# Side-chain changes at a nanobody–galectin interface

Target, a galectin sequence that may represent a single domain: MASRFVLVKADVHCSWSKAPPRYRVYVNDELFAERTWIWRDVYLEENLQITADVGDYVISFHLIKPHRAELRVENVRVDIGPGHIVNGSTLRITE

Starting binder, a nanobody of 113 residues: DVQLVESGGGLVQPGGSLRLSCAASESLFKENDIAWYRQGPGEQRELVAVIIDNFQRLYADSVKGRFTISRDNAKNMVYLLMSNLRPEDTAVYYCNRDDEEPWGQGTQVTVSS

Backbone model:
């Protein structure tokens, strides 16, 4: 069983008011990224370097217990590798 | 070590492109996230783009889809490729580490017909 490398990109925006929220990205149930979102009026071109077998993987983006913060994720896409995004948030790795 | 040195600015028509260059010493380049900032006439300096954690890219909302930051580790260079330029992109552009003194001379970008 050969793993495939897939680079997924997403444009992530976060607005927040009082304190910088904690931001996480999961691929299925595995934590892929975590950071404190300290920026304003910017977007992050998130890069997810995924090595996995053929199959479907749910990519999810979260703020942890935010107060007056919102996350907006756009343009989730495969930049490199044998796969594509279905239903806006699922990576389908193909042979 | 030497300061951060900006170059590549100029006069360009709306819709045009420019590539700005930031030369850094090896130590500054390796030890810092080097970012692009700009300051228009009578405006506050704003962050334009930065590469964090050596691979993640942040951009100001105002330049979404038009500007690309990149780095060349072999040459200790950071670049800003600016495409589809608008008159509101007119500013002095600076590269800097973490919005700290001292600032360089910057490089002027003027977008005018």
């Amino acid at each position: 069983m050969a793993s495939r490398f897939v680079l997924v990109k997403a444009d992530v925006h976060c607005s927040w008011s009082k304190a910088p929220p904690r931001y996480r990205v999961y691929v299925n149930d595995e934590l892929f990224a975590e950071r404190t979102w300290i920026w304003r009026d910017v977007y992050l071109e998130e890069n997810l370097q995924i090595t996995a077998d053929v199959g479907d993987y749910v990519i999810s983006f979260h703020l942890i217990k935010p107060h007056r913060a919102e996350l907006r994720v756009e343009n989730v896409r495969v930049d490199i590798g044998p796969g594509h995004i279905v239903n806006g948030s699922t990576l389908r790795i193909t042979e | 070590d030497v300061q951060l040195v900006e170059s590549g600015g100029g006069l360009v028509q709306p819709g045009g492109s420019l590539r700005l260059s930031c030369a850094a010493s090896e130590s500054l380049f390796k030890e810092n996230d080097i970012a692009w900032y700009r300051q228009g006439p009578g405006e506050q300096r704003e962050l334009v783009a930065v590469i964090i954690d050596n691979f993640q890219r942040l951009y100001a909302d105002s330049v979404k889809g038009r500007f690309t930051i990149s780095r060349d580790n072999a040459k200790n260079m950071v670049y800003l490729l600016m495409s589809n330029l608008r008159p509101e992109d007119t500013a002095v552009y600076y590269c800097n580490r973490d919005d700290e003194e001292p600032w360089g001379q910057g490089t002027q970008v003027t977008v005018s017909s």

The nanobody lay against a target strand running through Y43, L44, E45 and E46, the loop from W37 to V42, and nearby R35. Its contacts came from CDR2 and the adjoining framework. Residues are numbered sequentially along each chain, without an antibody numbering scheme. All structures and binding outcomes were computed, and none was measured.

## Q56I+L58Y+Y59I

The first design changed three CDR2 residues. Q56 had hydrogen-bonded to target E46 and N47, L58 had packed against target W39, V42 and L44, and Y59 had rested on target Y43, pairing with its backbone. The variant was predicted to bind far less avidly than the running best, then the starting nanobody. No reliable pose emerged, and no single change could be blamed.

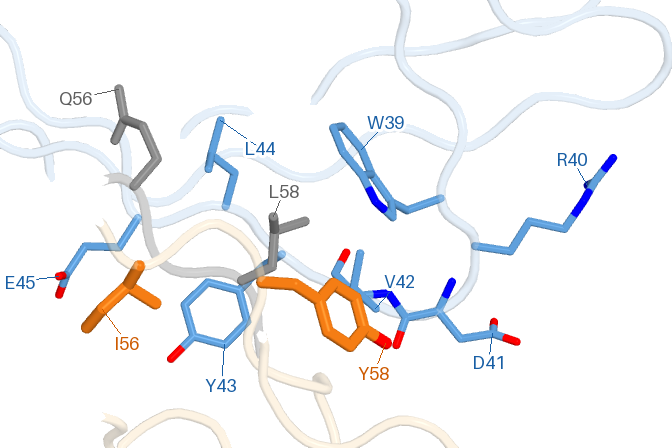
Q56I and L58Y overlaid on the earlier pose near target W39 to E45, with old side chains gray, new ones orange and target residues blue. Each close-up shows one of several predicted models, with close polar atoms joined by dashes; the text counts only contacts that most of the models share.

## I52P+D53G+Y59W

In CDR2, I52 had touched target W39, D53 had formed a salt bridge with target R35, and Y59 had lain against target Y43. Their joint replacement was predicted to lower affinity sharply, leaving no dependable pose. Proline beside glycine may have reshaped the loop, although the bulkier tryptophan could also have contributed.

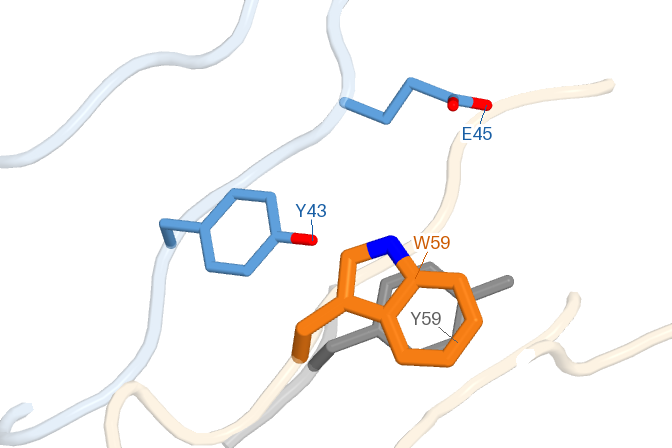
Y59W beside target Y43 and E45.

## R57V

Binder R57 had formed a backbone-to-backbone hydrogen bond with target E45. Valine here was likely neutral for binding, and the running best stood. V57 kept the bond, while binder F55 gained one to target N47 and L58 lost touch with target V42. A main-chain contact would plausibly survive such a change of side chain.

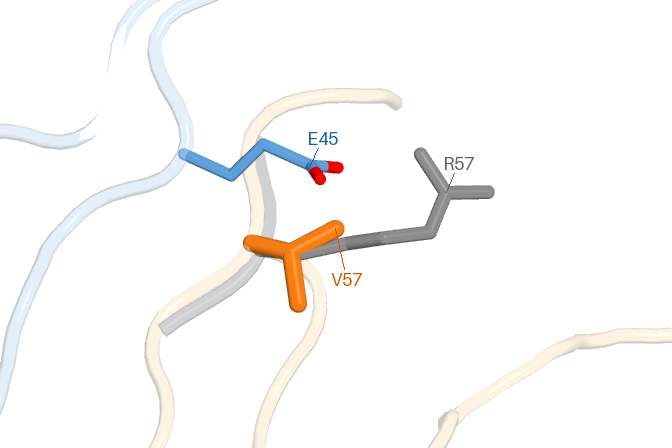
R57V beside target E45.

## L58A

Alanine replaced binder L58, which had nestled among target W39, V42 and L44. The variant was expected to bind much less avidly than the running best. It could not be placed with confidence, presumably because a methyl group was too small to cover this hydrophobic patch.

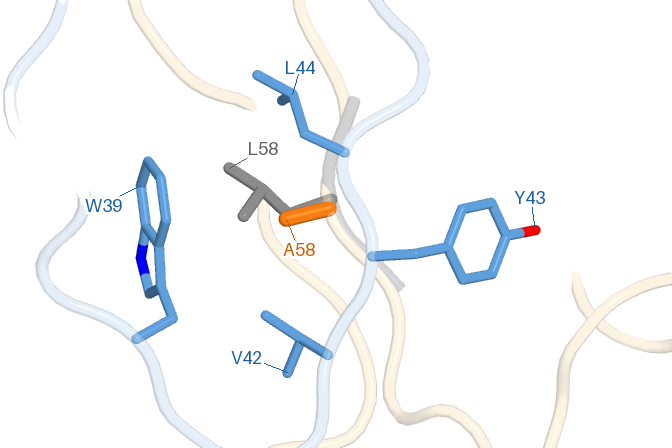
L58A with target W39, V42, Y43 and L44.

## D53R

This design reversed the charge of binder D53, the salt-bridge partner of target R35. The change was predicted to lower affinity. R53 found no steady partner. Binder Q56 gained a hydrogen bond to R35 but loosened its hold on E46 and N47, while binder R57 bridged to target E45 and approached the like-charged K9. A long cationic side chain may have been unwelcome near R35.

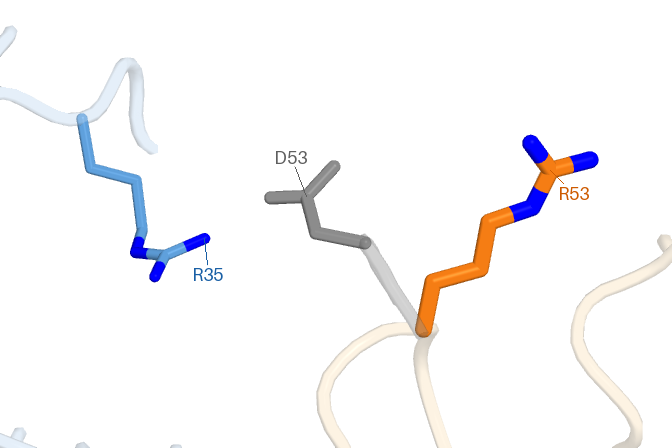
D53R beside target R35.

## F55T+L58H+Y59W

Binder F55 had only grazed target N47, whereas L58 had covered the hydrophobic patch and Y59 had lain on target Y43. Changing all three was likely very detrimental to binding. No credible pose was found. A polar histidine on the patch was one plausible cause, but its effect was not isolated.

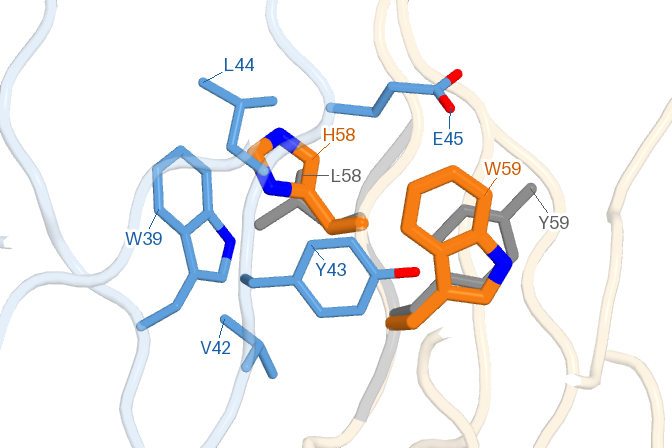
L58H and Y59W overlaid on the earlier pose near target W39 and V42 to E45.

## R57H

Histidine replaced binder R57, whose contact had been through its backbone to target E45. The variant was expected to bind about as well as the running best, which was retained. The backbone bond persisted, as it had with valine, again suggesting that the side chain mattered little.

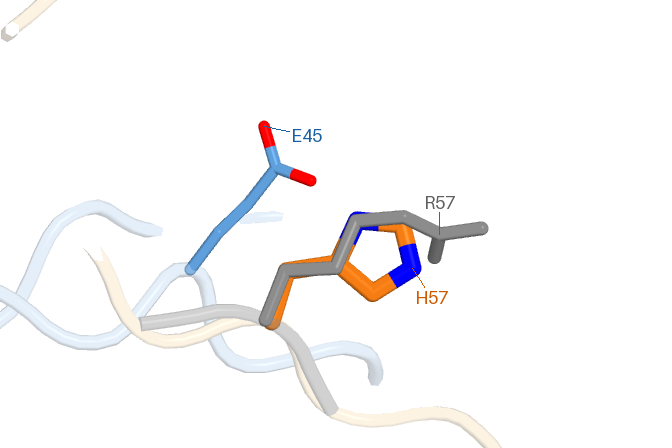
R57H beside target E45.

## I52M+L58I+Y59R

Binder I52 had packed on target W39, L58 on W39, V42 and L44, and Y59 on Y43. Together, the changes were predicted to reduce affinity. M52 and I58 kept the same partners, while R59 retained the Y43 contacts and added a hydrogen bond to Y43 and a salt bridge to E45. Binder Q56 and R57 rearranged as they had with D53R. These contacts did not readily explain the decline.

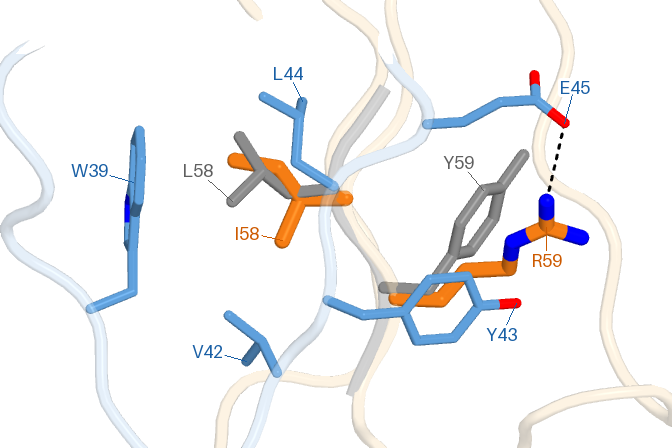
L58I and Y59R with target W39 and V42 to E45.

## I52E+R57K+L58E

Glutamates replaced binder I52 and L58, both of which had touched target W39, and lysine replaced R57, the backbone partner of target E45. The combination was likely highly detrimental to binding, and its pose was unresolved. Burying carboxylates against nonpolar residues is costly, making them likelier causes than the conservative lysine.

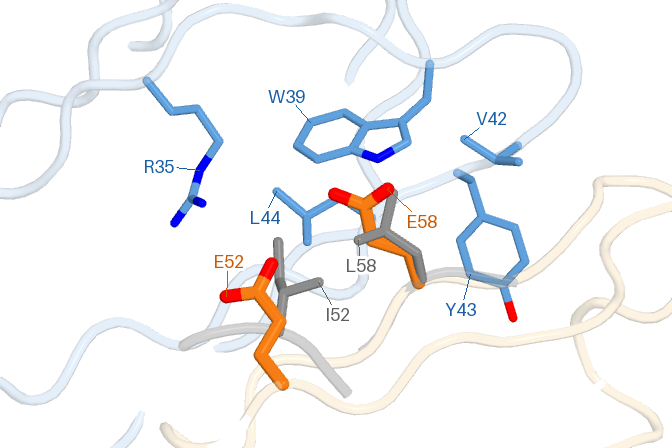
I52E and L58E overlaid on the earlier pose near target R35, W39, V42 and L44.

## D53S

Serine replaced binder D53, which had paired with target R35. The variant was predicted to bind more avidly and became the running best. S53 made no steady contact, but binder D33 took over the bridge to R35, framework L47 packed on target V42, and F55 paired with the N47 backbone. Binder D61 lost both a backbone bond and a like-charge encounter with target D41. Since arginine had also removed the original bridge, the gain probably reflected a repositioning that the small, neutral serine allowed.

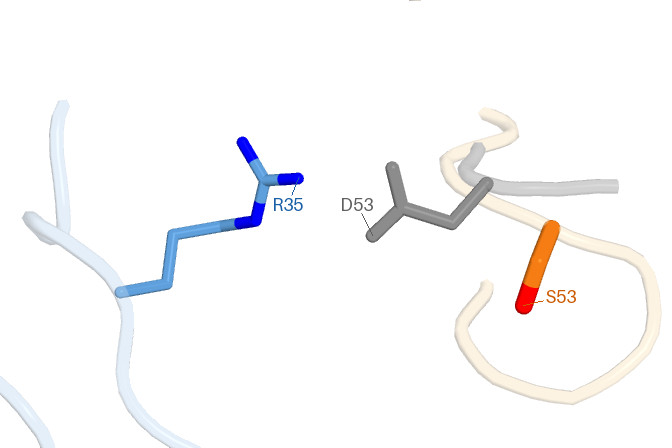
D53S beside target R35.

## N54E+Q56E+L58Y

On the D53S background, binder N54 had no steady partner, Q56 contacted target L44 and E46, and L58 packed on target W39, V42, Y43 and L44. The three changes were predicted to cut affinity severely, and no trustworthy pose remained. Added negative charge near E46 and crowding at position 58 were both possible causes.

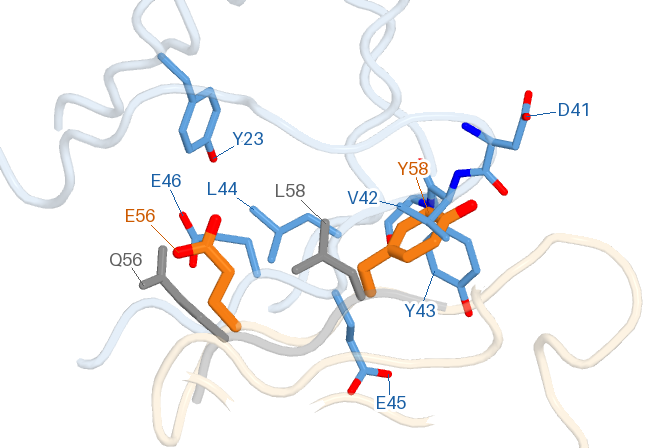
Q56E and L58Y overlaid on the earlier pose near target Y23 and D41 to E46.

## E31L+Q56E+L58Y

Here the changes to Q56 and L58, the binder's contacts with target E46 and the hydrophobic patch, were joined by one at E31, a CDR1 residue without a steady partner. The combination was likely very harmful to binding. Again the pose was uncertain, casting suspicion on the shared pair without clearing E31L.

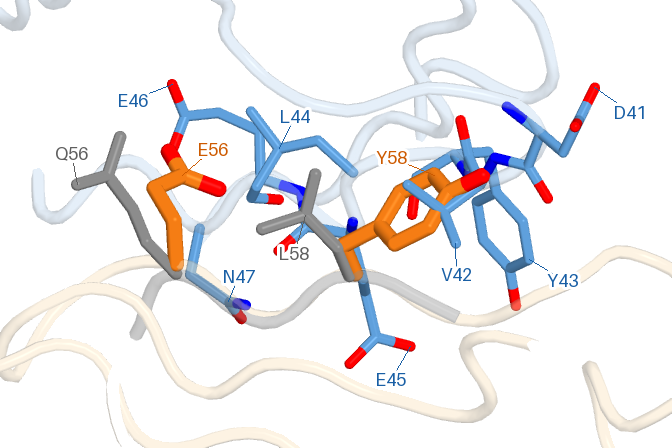
Q56E and L58Y overlaid on the earlier pose near target D41 to N47.

## Q56E

Binder Q56, which had packed on target L44 and E46 and hydrogen-bonded to E46, was changed alone. The variant was expected to bind far less avidly than the running best. E56 formed a salt bridge with target R35 but sat close to the like-charged E46. The bridge from binder D33 to R35 disappeared, as did the packing of binder L47 and I52, and D61 returned to target D41. Repulsion from E46 probably outweighed a bridge that merely replaced another.

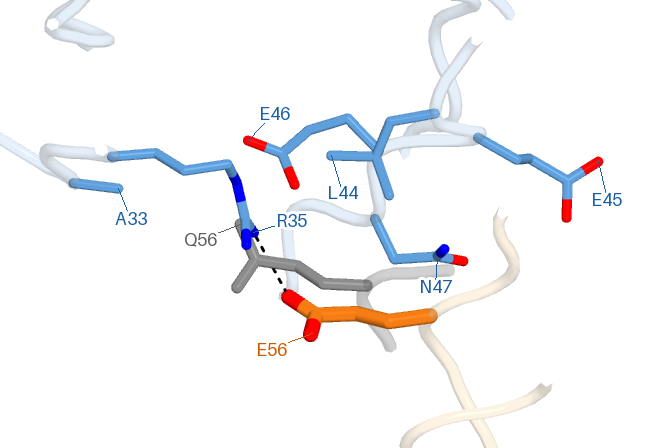
Q56E with target A33, R35 and L44 to N47.

## L58Y

Tyrosine alone replaced binder L58 amid target W39, V42, Y43 and L44. The change was predicted to lower affinity greatly, and it yielded no reliable pose. Taken with L58A, this suggested a close steric requirement: alanine was too small, and tyrosine too large or too polar.

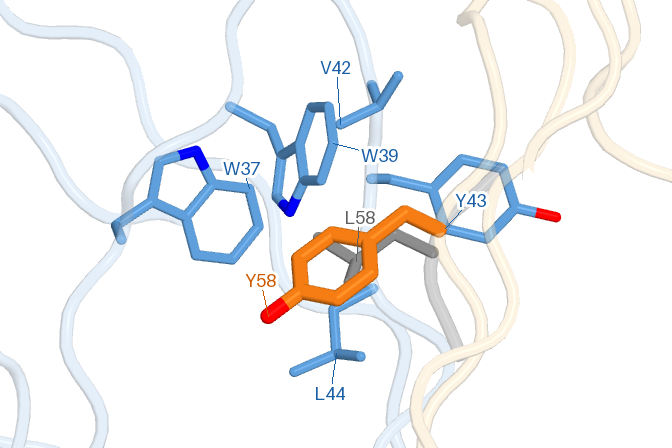
L58Y with target W37, W39, V42, Y43 and L44.

## E31L

Leucine alone replaced binder E31, which had made no lasting contact with the target. The change was likely strongly detrimental to binding, and the complex could not be confidently placed. Interface contacts offered no explanation, though an indirect effect on CDR1 conformation was conceivable.

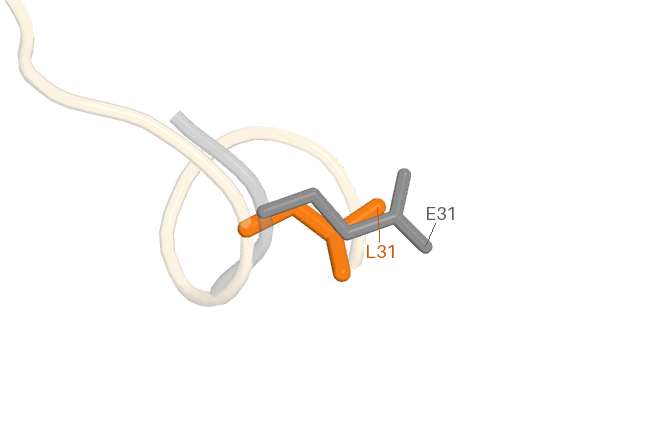
E31L overlaid on the earlier pose, with no target residue near enough to draw.

## I52T+Q56L+Y59F

In the running best, I52 had packed on target R35 and W39, Q56 on L44 and E46, and Y59 on Y43. The variant was predicted to bind more avidly and became the new running best. T52 only brushed W39, L56 packed on R35 and L44, and F59 preserved the packing and backbone bond with Y43. Framework K64 regained a salt bridge with target E74, while binder D33 lost its bridge and F55 its bonds to N47. Leucine may have extended the nonpolar contact without bringing charge near E46, but no change was tested separately.

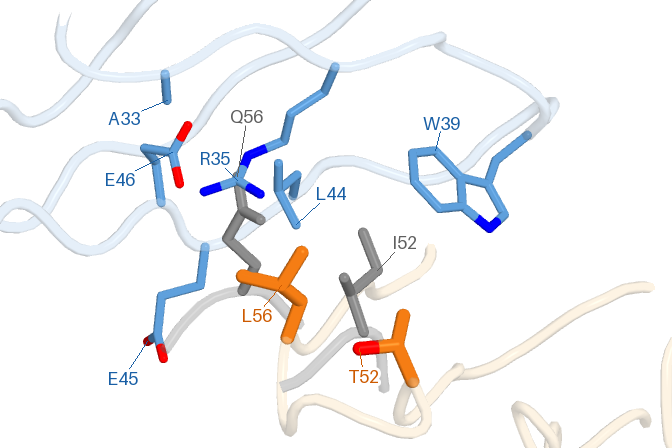
Q56L and I52T with target A33, R35, W39 and L44 to E46.

## L58Y+F59Y+E101G

Binder L58 had covered the hydrophobic patch, F59 had lain on target Y43, and E101 in CDR3 had made no steady contact. The combination was predicted to reduce affinity markedly. Y58 reached target W37 as well as the old partners, Y59 kept the Y43 contacts, and G101 remained unengaged. The pose shifted, however, and binder R57 lost its salt bridge to target E45 and its proximity to K9. Given its effect alone, L58Y was the likeliest cause.

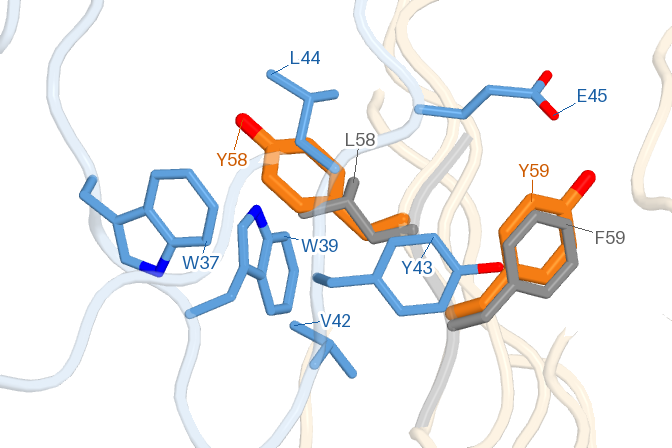
L58Y and F59Y with target W37, W39 and V42 to E45.

## What the target favored

The best design overall carried I52T+D53S+Q56L+Y59F. It had a confidently modelled interface and was predicted to bind far better than the starting nanobody.

Final sequence: DVQLVESGGGLVQPGGSLRLSCAASESLFKENDIAWYRQGPGEQRELVAVITSNFLRLFADSVKGRFTISRDNAKNMVYLLMSNLRPEDTAVYYCNRDDEEPWGQGTQVTVSS

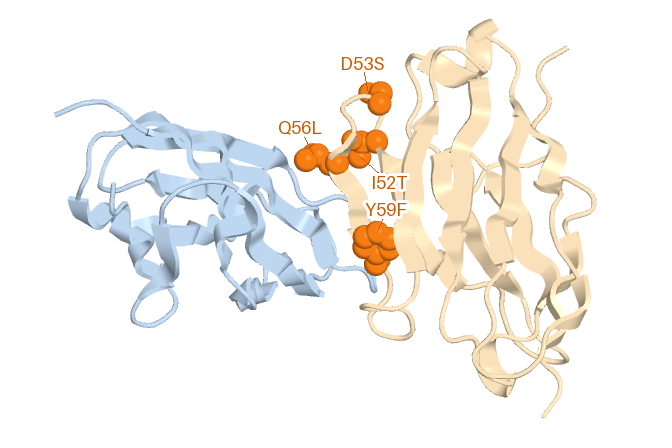
The final complex, with the target pale blue, the binder pale orange and the changed side chains as orange spheres.

The predictions favored a CDR2 segment paired with the target strand, through backbone bonds from binder position 57 to E45 and from 59 to Y43. Position 57 accepted valine or histidine on the starting background, although its arginine bridged to E45 in the final design. Position 59 was suited by phenylalanine or tyrosine lying on Y43. At position 58, the predictions favored leucine against target W39, V42, Y43 and L44. Isoleucine held the pose in a design predicted to be weaker, and every design with a smaller, aromatic or charged residue there fared much worse.

Around this core, the models preferred a small, neutral serine at 53 and, as part of a combined change, leucine at 56 against target R35 and L44, with threonine at 52. Framework L47 packed on target V42, and K64 lay on Y43 while bridging to D11 and E74. The predictions argued against arginine at 53, glutamate at 56 and leucine in place of E31, and showed that an added salt bridge or a wider contact need not mean a better design.